# Reading a minibinder interface on a nucleoside deaminase

A loop histidine, able both to stack against rings and to form hydrogen bonds, marks this site on a nucleoside deaminase from Nocardia.

Target sequence: MTASVAALVGGAAGTGSATPTCELDEPTRSAPDRLLGYRPTLEEQRFHALRMAQAIRVAAGNPKYPFGAVIVDDTGTILSEGVNKSAFHPGHHGEVVAINSYIDRHGNSGWPNTTLYTTGEPCAMCMGMIAWAKIPRVVWASSVDVIGRSGIGQIAISAIELAARSHGIYQPRYLIGGVCAEVMDPIFLNRPR

Starting minibinder, 63 residues long: MKKLYEALKNIDDFEIKELFHSEGYYYIQLSNKKESIIFRIPADYAEENLEELKKDIKEILKR

Structure prediction before any mutation:
């Protein structure tokens, strides 16, 4: 679900108001030293599901290798898309294509305000490019276990391990998986072979 | 790392999918049928505050 824990802020956020509000000091925005696991609230789950649906739509452009990605801003506006084009370039996975498209459209800036949604847990190559771009939020649907069961081979370094070993240059706000996996898993498992 | 594993295994319906140390942090992936949650925990904090860490993770998993 989440790569970072929401900070353990000693917020008495619910004590001063009778009206439920988004009054939190977000600990991940200001917390300097804590590892935080992020677990979406129900509202955040809906936001993520809507954005993941767009990545799944993009993945339909390559039914054989249904890796689709979208890069969005903090309001959920799609800034770029990418579908797997590895038939034309071995490095053109959905995430790489989305990052290249982002740069073509927006330049190499604005990354701190982005979230990358992808239909499959990023491979080591894609996670490396994500780390170099410093994309702070990464959300995937199907795990490498499901992708492997669908017959697609992978470099045996997980996205989490790659990110961890990149800590000197890359401190993501969160990495979470499983979003819309119940929809995406069958798409991988039943893909044309 | 053995004490951390024992403290965090079998919380609700989550299983430990990954647990490793890198560059002063423990990384742990807790997964169930619907979600996968990744924690990055300063190793010295985890080793010195294991009960507090377990409590905090349980609170996050209840949300």
């Amino acid at each position: 679900m989440t790569a970072s824990v929401a900070a353990l802020v000693g917020g008495a956020a619910g004590t001063g108001s009778a009206t439920p509000t988004c009054e939190l000091d977000e600990p991940t925005r200001s917390a300097p030293d804590r590892l935080l696991g992020y677990r979406p609230t129900l509202e955040e789950q809906r936001f993520h599901a809507l954005r993941m649906a767009q990545a799944i739509r993009v993945a339909a452009g390559n039914p054989k290798y249904p890796f689709g990605a979208v890069i969005v801003d903090d309001t959920g506006t799609i800034l770029s898309e990418g579908v797997n084009k590895s038939a034309f370039h071995p490095g053109h996975h959905g995430e790489v294509v989305a990052i290249n498209s982002y740069i073509d459209r927006h330049g190499n800036s604005g990354w701190p305000n982005t979230t990358l949604y992808t239909t499959g847990e990023p491979c080591a190559m894609c996670m490396g490019m994500i780390a170099w771009a410093k994309i702070p939020r990464v959300v995937w649907a199907s795990s490498v276990d499901v992708i492997g069961r669908s017959g697609i081979g992978q470099i045996a370094i997980s996205a989490i391990e790659l990110a961890a070993r990149s800590h000197g240059i890359y401190q993501p706000r969160y990495l979470i998986g499983g979003v819309c996996a119940e929809v995406m898993d069958p798409i991988f498992l039943n893909r044309p072979r | 790392m053995k004490k951390l594993y024992e403290a965090l295994k079998n919380i609700d319906d989550f299983e430990i999918k990954e647990l490793f140390h890198s560059e002063g942090y423990y990384y742990i992936q807790l997964s169930n049928k619907k979600e996968s949650i990744i924690f990055r925990i300063p190793a010295d904090y985890a080793e010195e505050n294991l009960e507090e860490l377990k409590k905090d993770i349980k609170e996050i998993l209840k949300r």

All structures and binding effects described here are computed predictions, not laboratory measurements. Each mutant makes two replacements in the baseline, the best binder so far.

## 1. E23Q and I38V

What follows from neutralizing a loop glutamate and shortening a strand isoleucine?

Predicted affinity rises sharply, and both replacements are kept. The starting design has no reliable placement on the target. Now binder Gln23 hydrogen-bonds to the backbone of target Arg165 and Gly168 and rests against His167. Binder Val38 meets target Ile160 and Leu175, forming a backbone hydrogen bond with the latter, as paired strands do. Either replacement could be responsible.

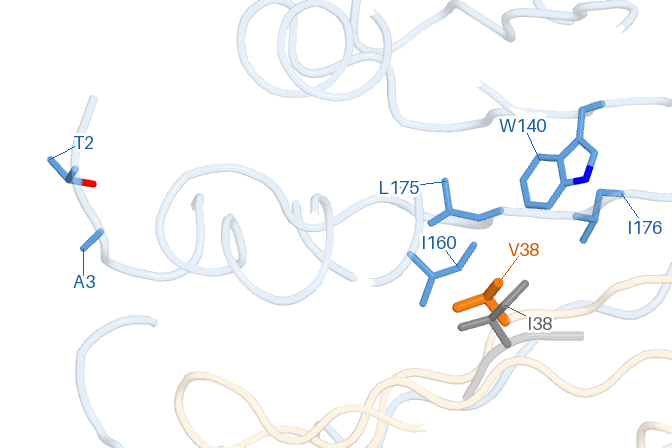
I38V near target Trp140, Ile160 and Leu175, with the old side chain gray, the new one orange and the target blue. The close-ups each come from a single predicted structure, whose polar contacts are dashed; the text goes by what most predictions agree on, which may be fewer bonds.

## 2. S22Y and L61V

How does a bulkier strand residue fare alongside a smaller helix residue?

Predicted affinity falls steeply, and no dependable complex emerges. In the baseline, binder Ser22 hydrogen-bonds to the backbone of target Ala164, while binder Leu61 bonds through its backbone to target Arg39. Tyrosine may crowd the first contact, or valine may weaken the helix supporting the second.

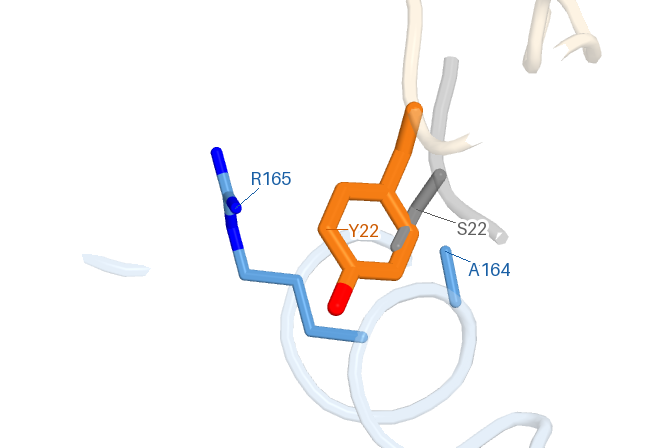
S22Y beside target Ala164 and Arg165.

## 3. F20N and I37R

What if two hydrophobic strand residues become polar?

The mutant shows a large fall in predicted affinity and cannot be placed with confidence. Baseline Phe20 covers target Ile160 and Glu161, and binder Ile37 lies against target Gly37 and Arg39. Asparagine offers less nonpolar surface, and the new arginine may repel the target's Arg39.

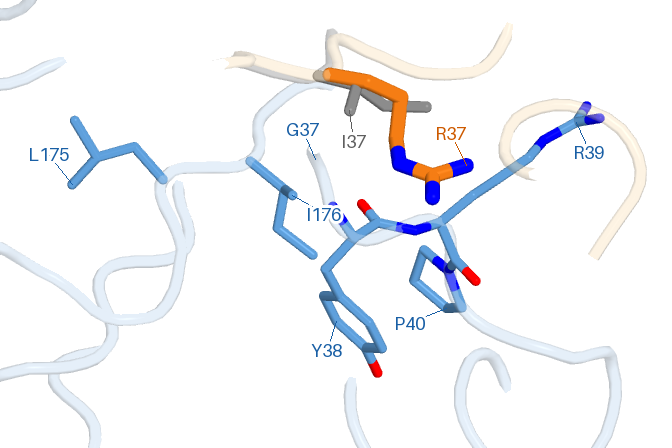
I37R, overlaid on the baseline pose, near target Gly37, Tyr38 and Arg39.

## 4. F39L and Y45N

What comes of exchanging two aromatic rings for smaller side chains?

Predicted affinity falls, and the binder sits differently. Binder position 39 moves from target Leu36 and Gly37 to Arg34. Binder Tyr45 touches and hydrogen-bonds to that arginine in the baseline, whereas Asn45 finds no lasting partner. Losing this anchor may permit the shift.

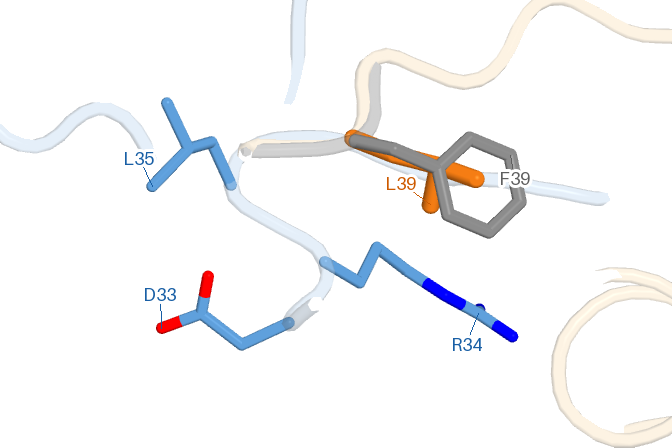
F39L near target Asp33, Arg34 and Leu35, with the baseline binder overlaid on the mutant's pose.

## 5. F20N and R40E

How does asparagine at position 20 combine with a charge reversal?

Predicted affinity falls a long way, leaving no trustworthy pose. Baseline Arg40 touches target Leu35 and Gln171 and donates a hydrogen bond to the backbone of Pro172, which glutamate cannot do. However, F20N also appears in mutant 3 and could explain both losses.

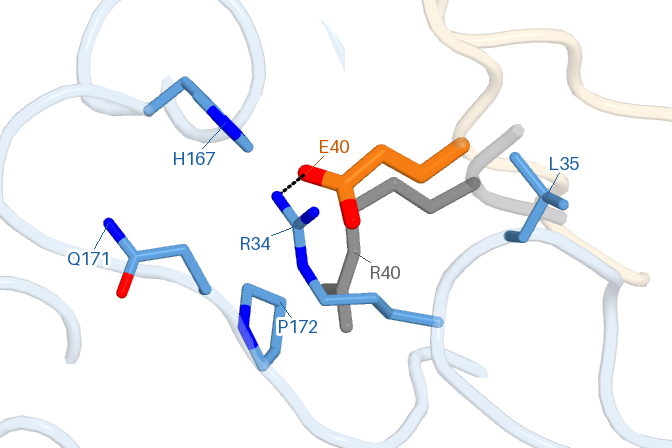
R40E with target Leu35, Gln171 and Pro172.

## 6. R40A and D44E

What happens when that arginine is trimmed and a helix aspartate lengthened?

Predicted affinity holds about level, so the baseline stays. Binder Ala40 gives up the arginine's contacts and touches target Leu36 instead, while binder position 44 has no steady partner in either form. The arginine side chain therefore seems dispensable here.

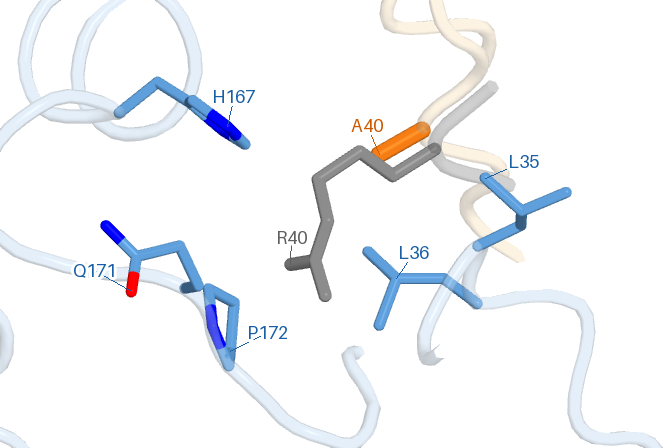
R40A with target Leu35, Leu36 and Pro172.

## 7. F20V and D56E

Where do a compact hydrophobic residue and a longer acid lead?

Predicted affinity rises greatly, making this mutant the baseline. Binder Val20 contacts target Glu161 and Ala164, where phenylalanine meets Ile160 and Glu161, and binder Glu18 gains contact with target Ser158. Binder Glu56 only grazes target Arg34, the salt-bridge partner of the old aspartate. Valine's preference for strands may help, but the contacts alone do not explain the gain.

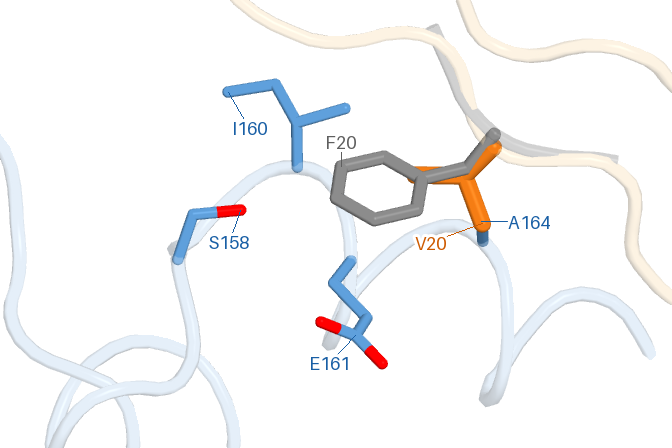
F20V among target Ser158, Ile160, Glu161 and Ala164.

## 8. V20M and R40L

How do methionine and leucine serve at these strand positions?

A steep fall in predicted affinity follows. Binder Met20 keeps target Glu161 but loses Ala164. Binder Leu40 trades contacts with target Gln171 and Pro172 for a backbone hydrogen bond with Leu35, and binder Glu35 no longer leans on target Arg39. Since alanine is tolerated at position 40, losing arginine is probably not the whole cause.

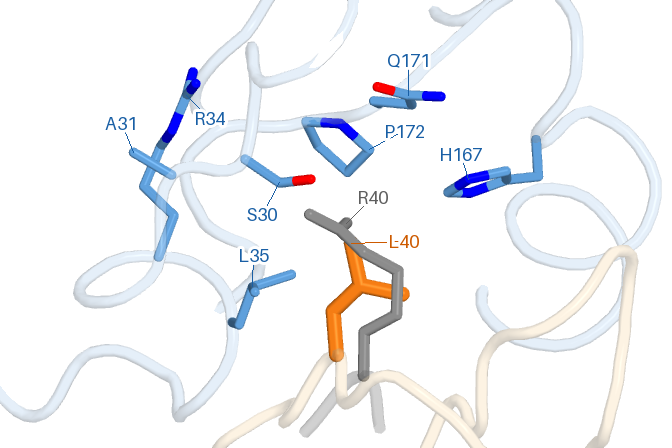
R40L near target Leu35, Gln171 and Pro172.

## 9. Y27Q and R40H

What results when one strand loses a ring and another gains one?

Predicted affinity falls heavily, with no convincing docked arrangement. Baseline Tyr27 lies across target Ala163, Ala164 and His167 and hydrogen-bonds to the histidine. Glutamine probably cannot reproduce that broad surface, although binder His40 may also fit poorly beside target Pro172.

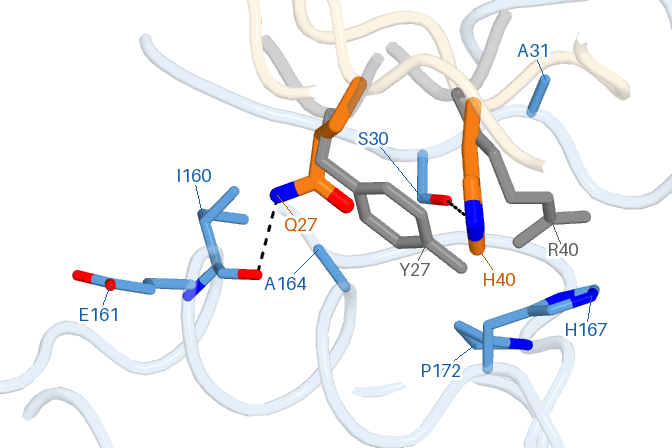
R40H and Y27Q with target Ala164, His167 and Pro172.

## 10. E35M and I41V

What is the effect of swapping an acid for methionine while trimming an isoleucine?

Predicted affinity rises, and both replacements join the baseline. Binder Met35 still lies along target Arg39, without the glutamate's salt bridge, and binder Val41 only brushes target Arg34 and Leu35. Binder Ile37 gains target Tyr38, and binder Phe39 and Ile57 gain target Leu35, though binder Glu18 loses its packing against target Ser158. The wider nonpolar contact plausibly outweighs these losses.

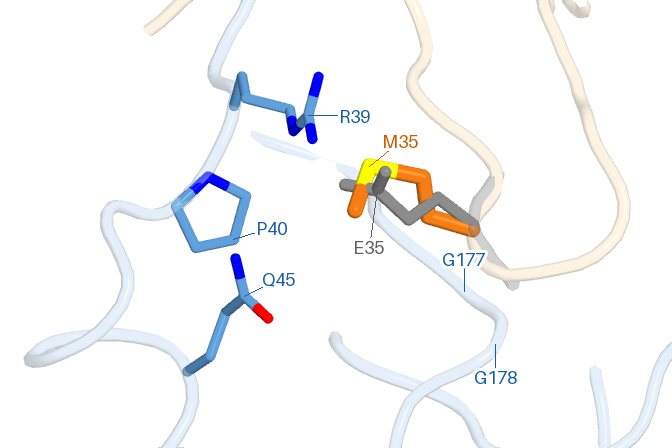
E35M beside target Arg39, Pro40 and Gly177.

## 11. Y27K and F39Y

What if one aromatic residue becomes lysine and another acquires a hydroxyl?

Predicted affinity falls sharply, and the binder's placement becomes uncertain. Lysine lacks the ring that binder Tyr27 sets against target Ala164 and His167. The added hydroxyl may also be awkward where binder Phe39 meets target Leu35 and Gly37.

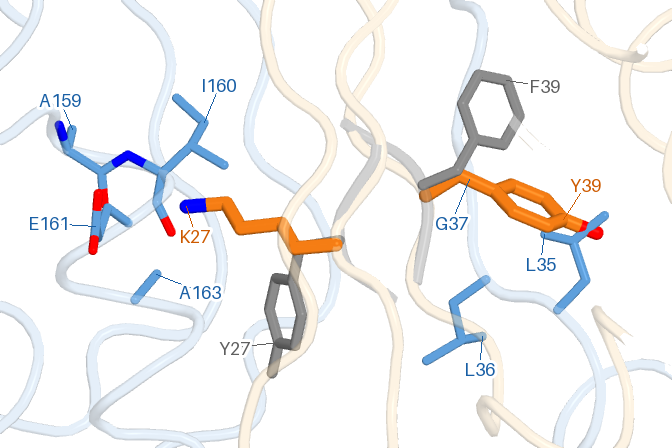
F39Y and Y27K, overlaid on the baseline pose, near target Leu35, Gly37 and Ala163.

## 12. F39Q and L53S

How do polar side chains fare in place of this phenylalanine and leucine?

Predicted affinity falls. Both original residues touch target Leu35. Binder Gln39 instead hydrogen-bonds to the backbone of target Gly37, binder Ser53 makes no stable contact, and binder Ile57 also leaves target Leu35. The new bond apparently cannot repay the uncovering of that leucine.

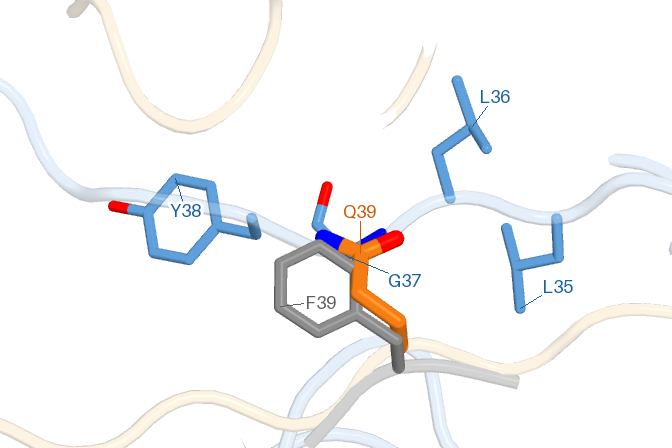
F39Q along target Leu35, Leu36, Gly37 and Tyr38.

## 13. Y27H and V38W

What does a smaller ring at position 27 do alongside a large one at 38?

Predicted affinity is essentially unchanged, and neither replacement is kept. Binder His27 retains only target Ala164. Binder Trp38 preserves valine's contacts and adds target Leu36, Pro172 and Tyr174, while binder Arg40 loses target Gln171 and Pro172. Gains and losses may cancel.

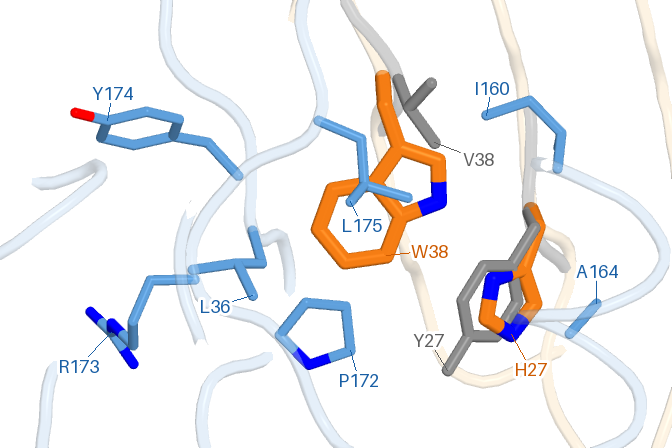
V38W and Y27H with target Ile160, Ala164, Tyr174 and Leu175.

## 14. Y25F and Y27H

And if the same histidine accompanies removal of a nearby hydroxyl?

This time predicted affinity falls. Binder Phe25 touches target His167 as tyrosine does, but binder His27 again loses target Ala163 and His167. That points toward position 27, without excluding a cost from Y25F.

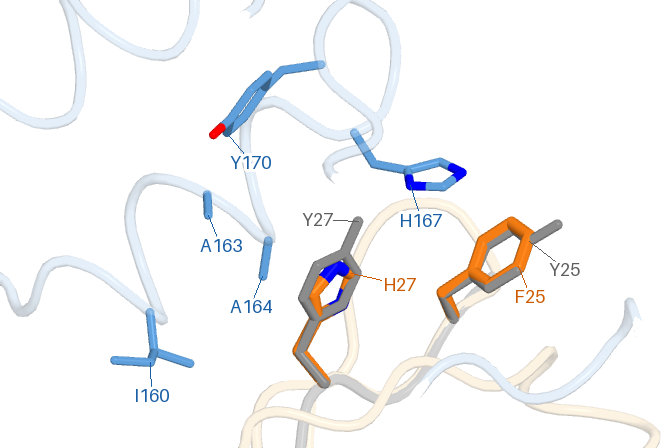
Y27H and Y25F near target Ala163, Ala164 and His167.

## 15. F39L and E56R

How does leucine at position 39 pair with a charge reversal in a helix?

Predicted affinity stays about the same, and the baseline stands. Binder Leu39 keeps target Gly37 but loses Leu35. Binder Arg56 still touches that leucine, without the salt bridge to target Arg34 that Glu56 makes in this baseline. Binder Lys17 also loses its bridge to target Asp145, suggesting that neither charge pair is essential.

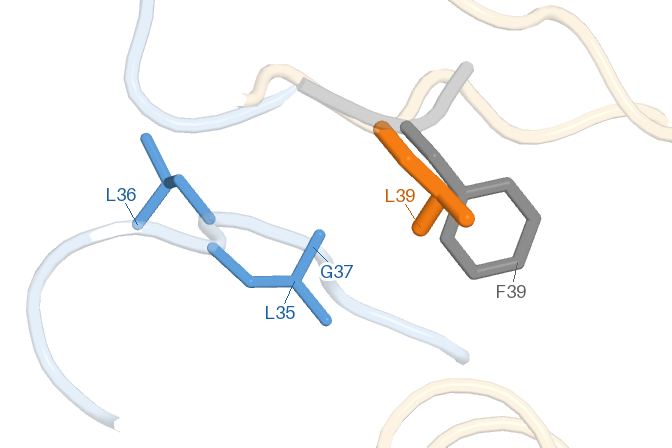
F39L beside target Leu35, Leu36 and Gly37.

## 16. Q23R and V41I

What follows from putting arginine in the loop and restoring isoleucine at 41?

Predicted affinity falls. Binder Arg23 merely skims target His167 and Gly168, lacking glutamine's hydrogen bonds to the target backbone. Binder Ile41 touches target Leu35, but binder Ile37 loses target Tyr38. The missing hydrogen bonds are a plausible cause, though not an isolated one.

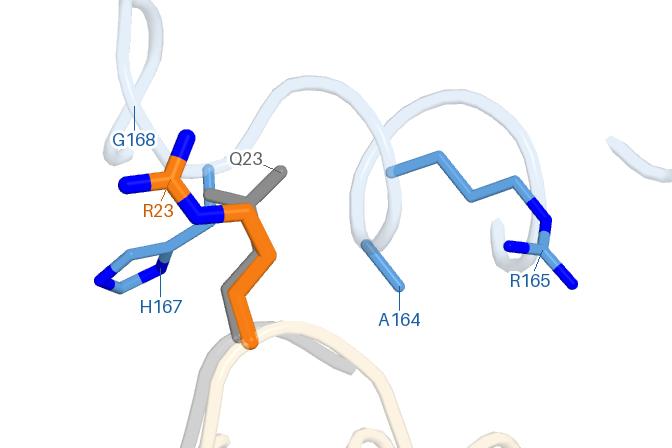
Q23R with target Arg165, His167 and Gly168.

## What the target wants from a binder

Mutant 10 is the best overall, carrying F20V, E23Q, E35M, I38V, I41V and D56E. Its interface is modelled confidently, and its predicted affinity is far above the start's.

Final sequence: MKKLYEALKNIDDFEIKELVHSQGYYYIQLSNKKMSIVFRVPADYAEENLEELKKEIKEILKR

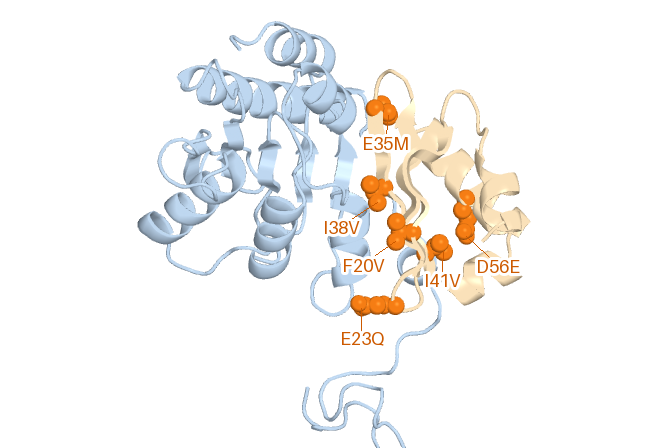
The final complex, with the target pale blue, the binder pale orange and side chains that differ from the start as orange spheres.

Because the replacements come in pairs, preferences at single positions are inferences. The predictions favor a binder strand whose Ser36, Val38 and Arg40 pair through their backbones with target Gly177, Leu175 and Leu36, respectively. Against the target's Ala164 to Gly168 stretch, they favor the binder's compact Val20, small Ser22, hydrogen-bonding Gln23 and aromatic Tyr27. They also favor nonpolar binder residues at 35 and 37 beside target Arg39, and at 39, 53 and 57 around target Leu35.

Salt bridges appear less important, and the binder can accommodate tryptophan at 38 or alanine at 40. The predictions argue against asparagine or methionine at 20, bulk at 22, arginine at 23 or 37, giving up tyrosine at 27, and polar replacements at 39 and 53.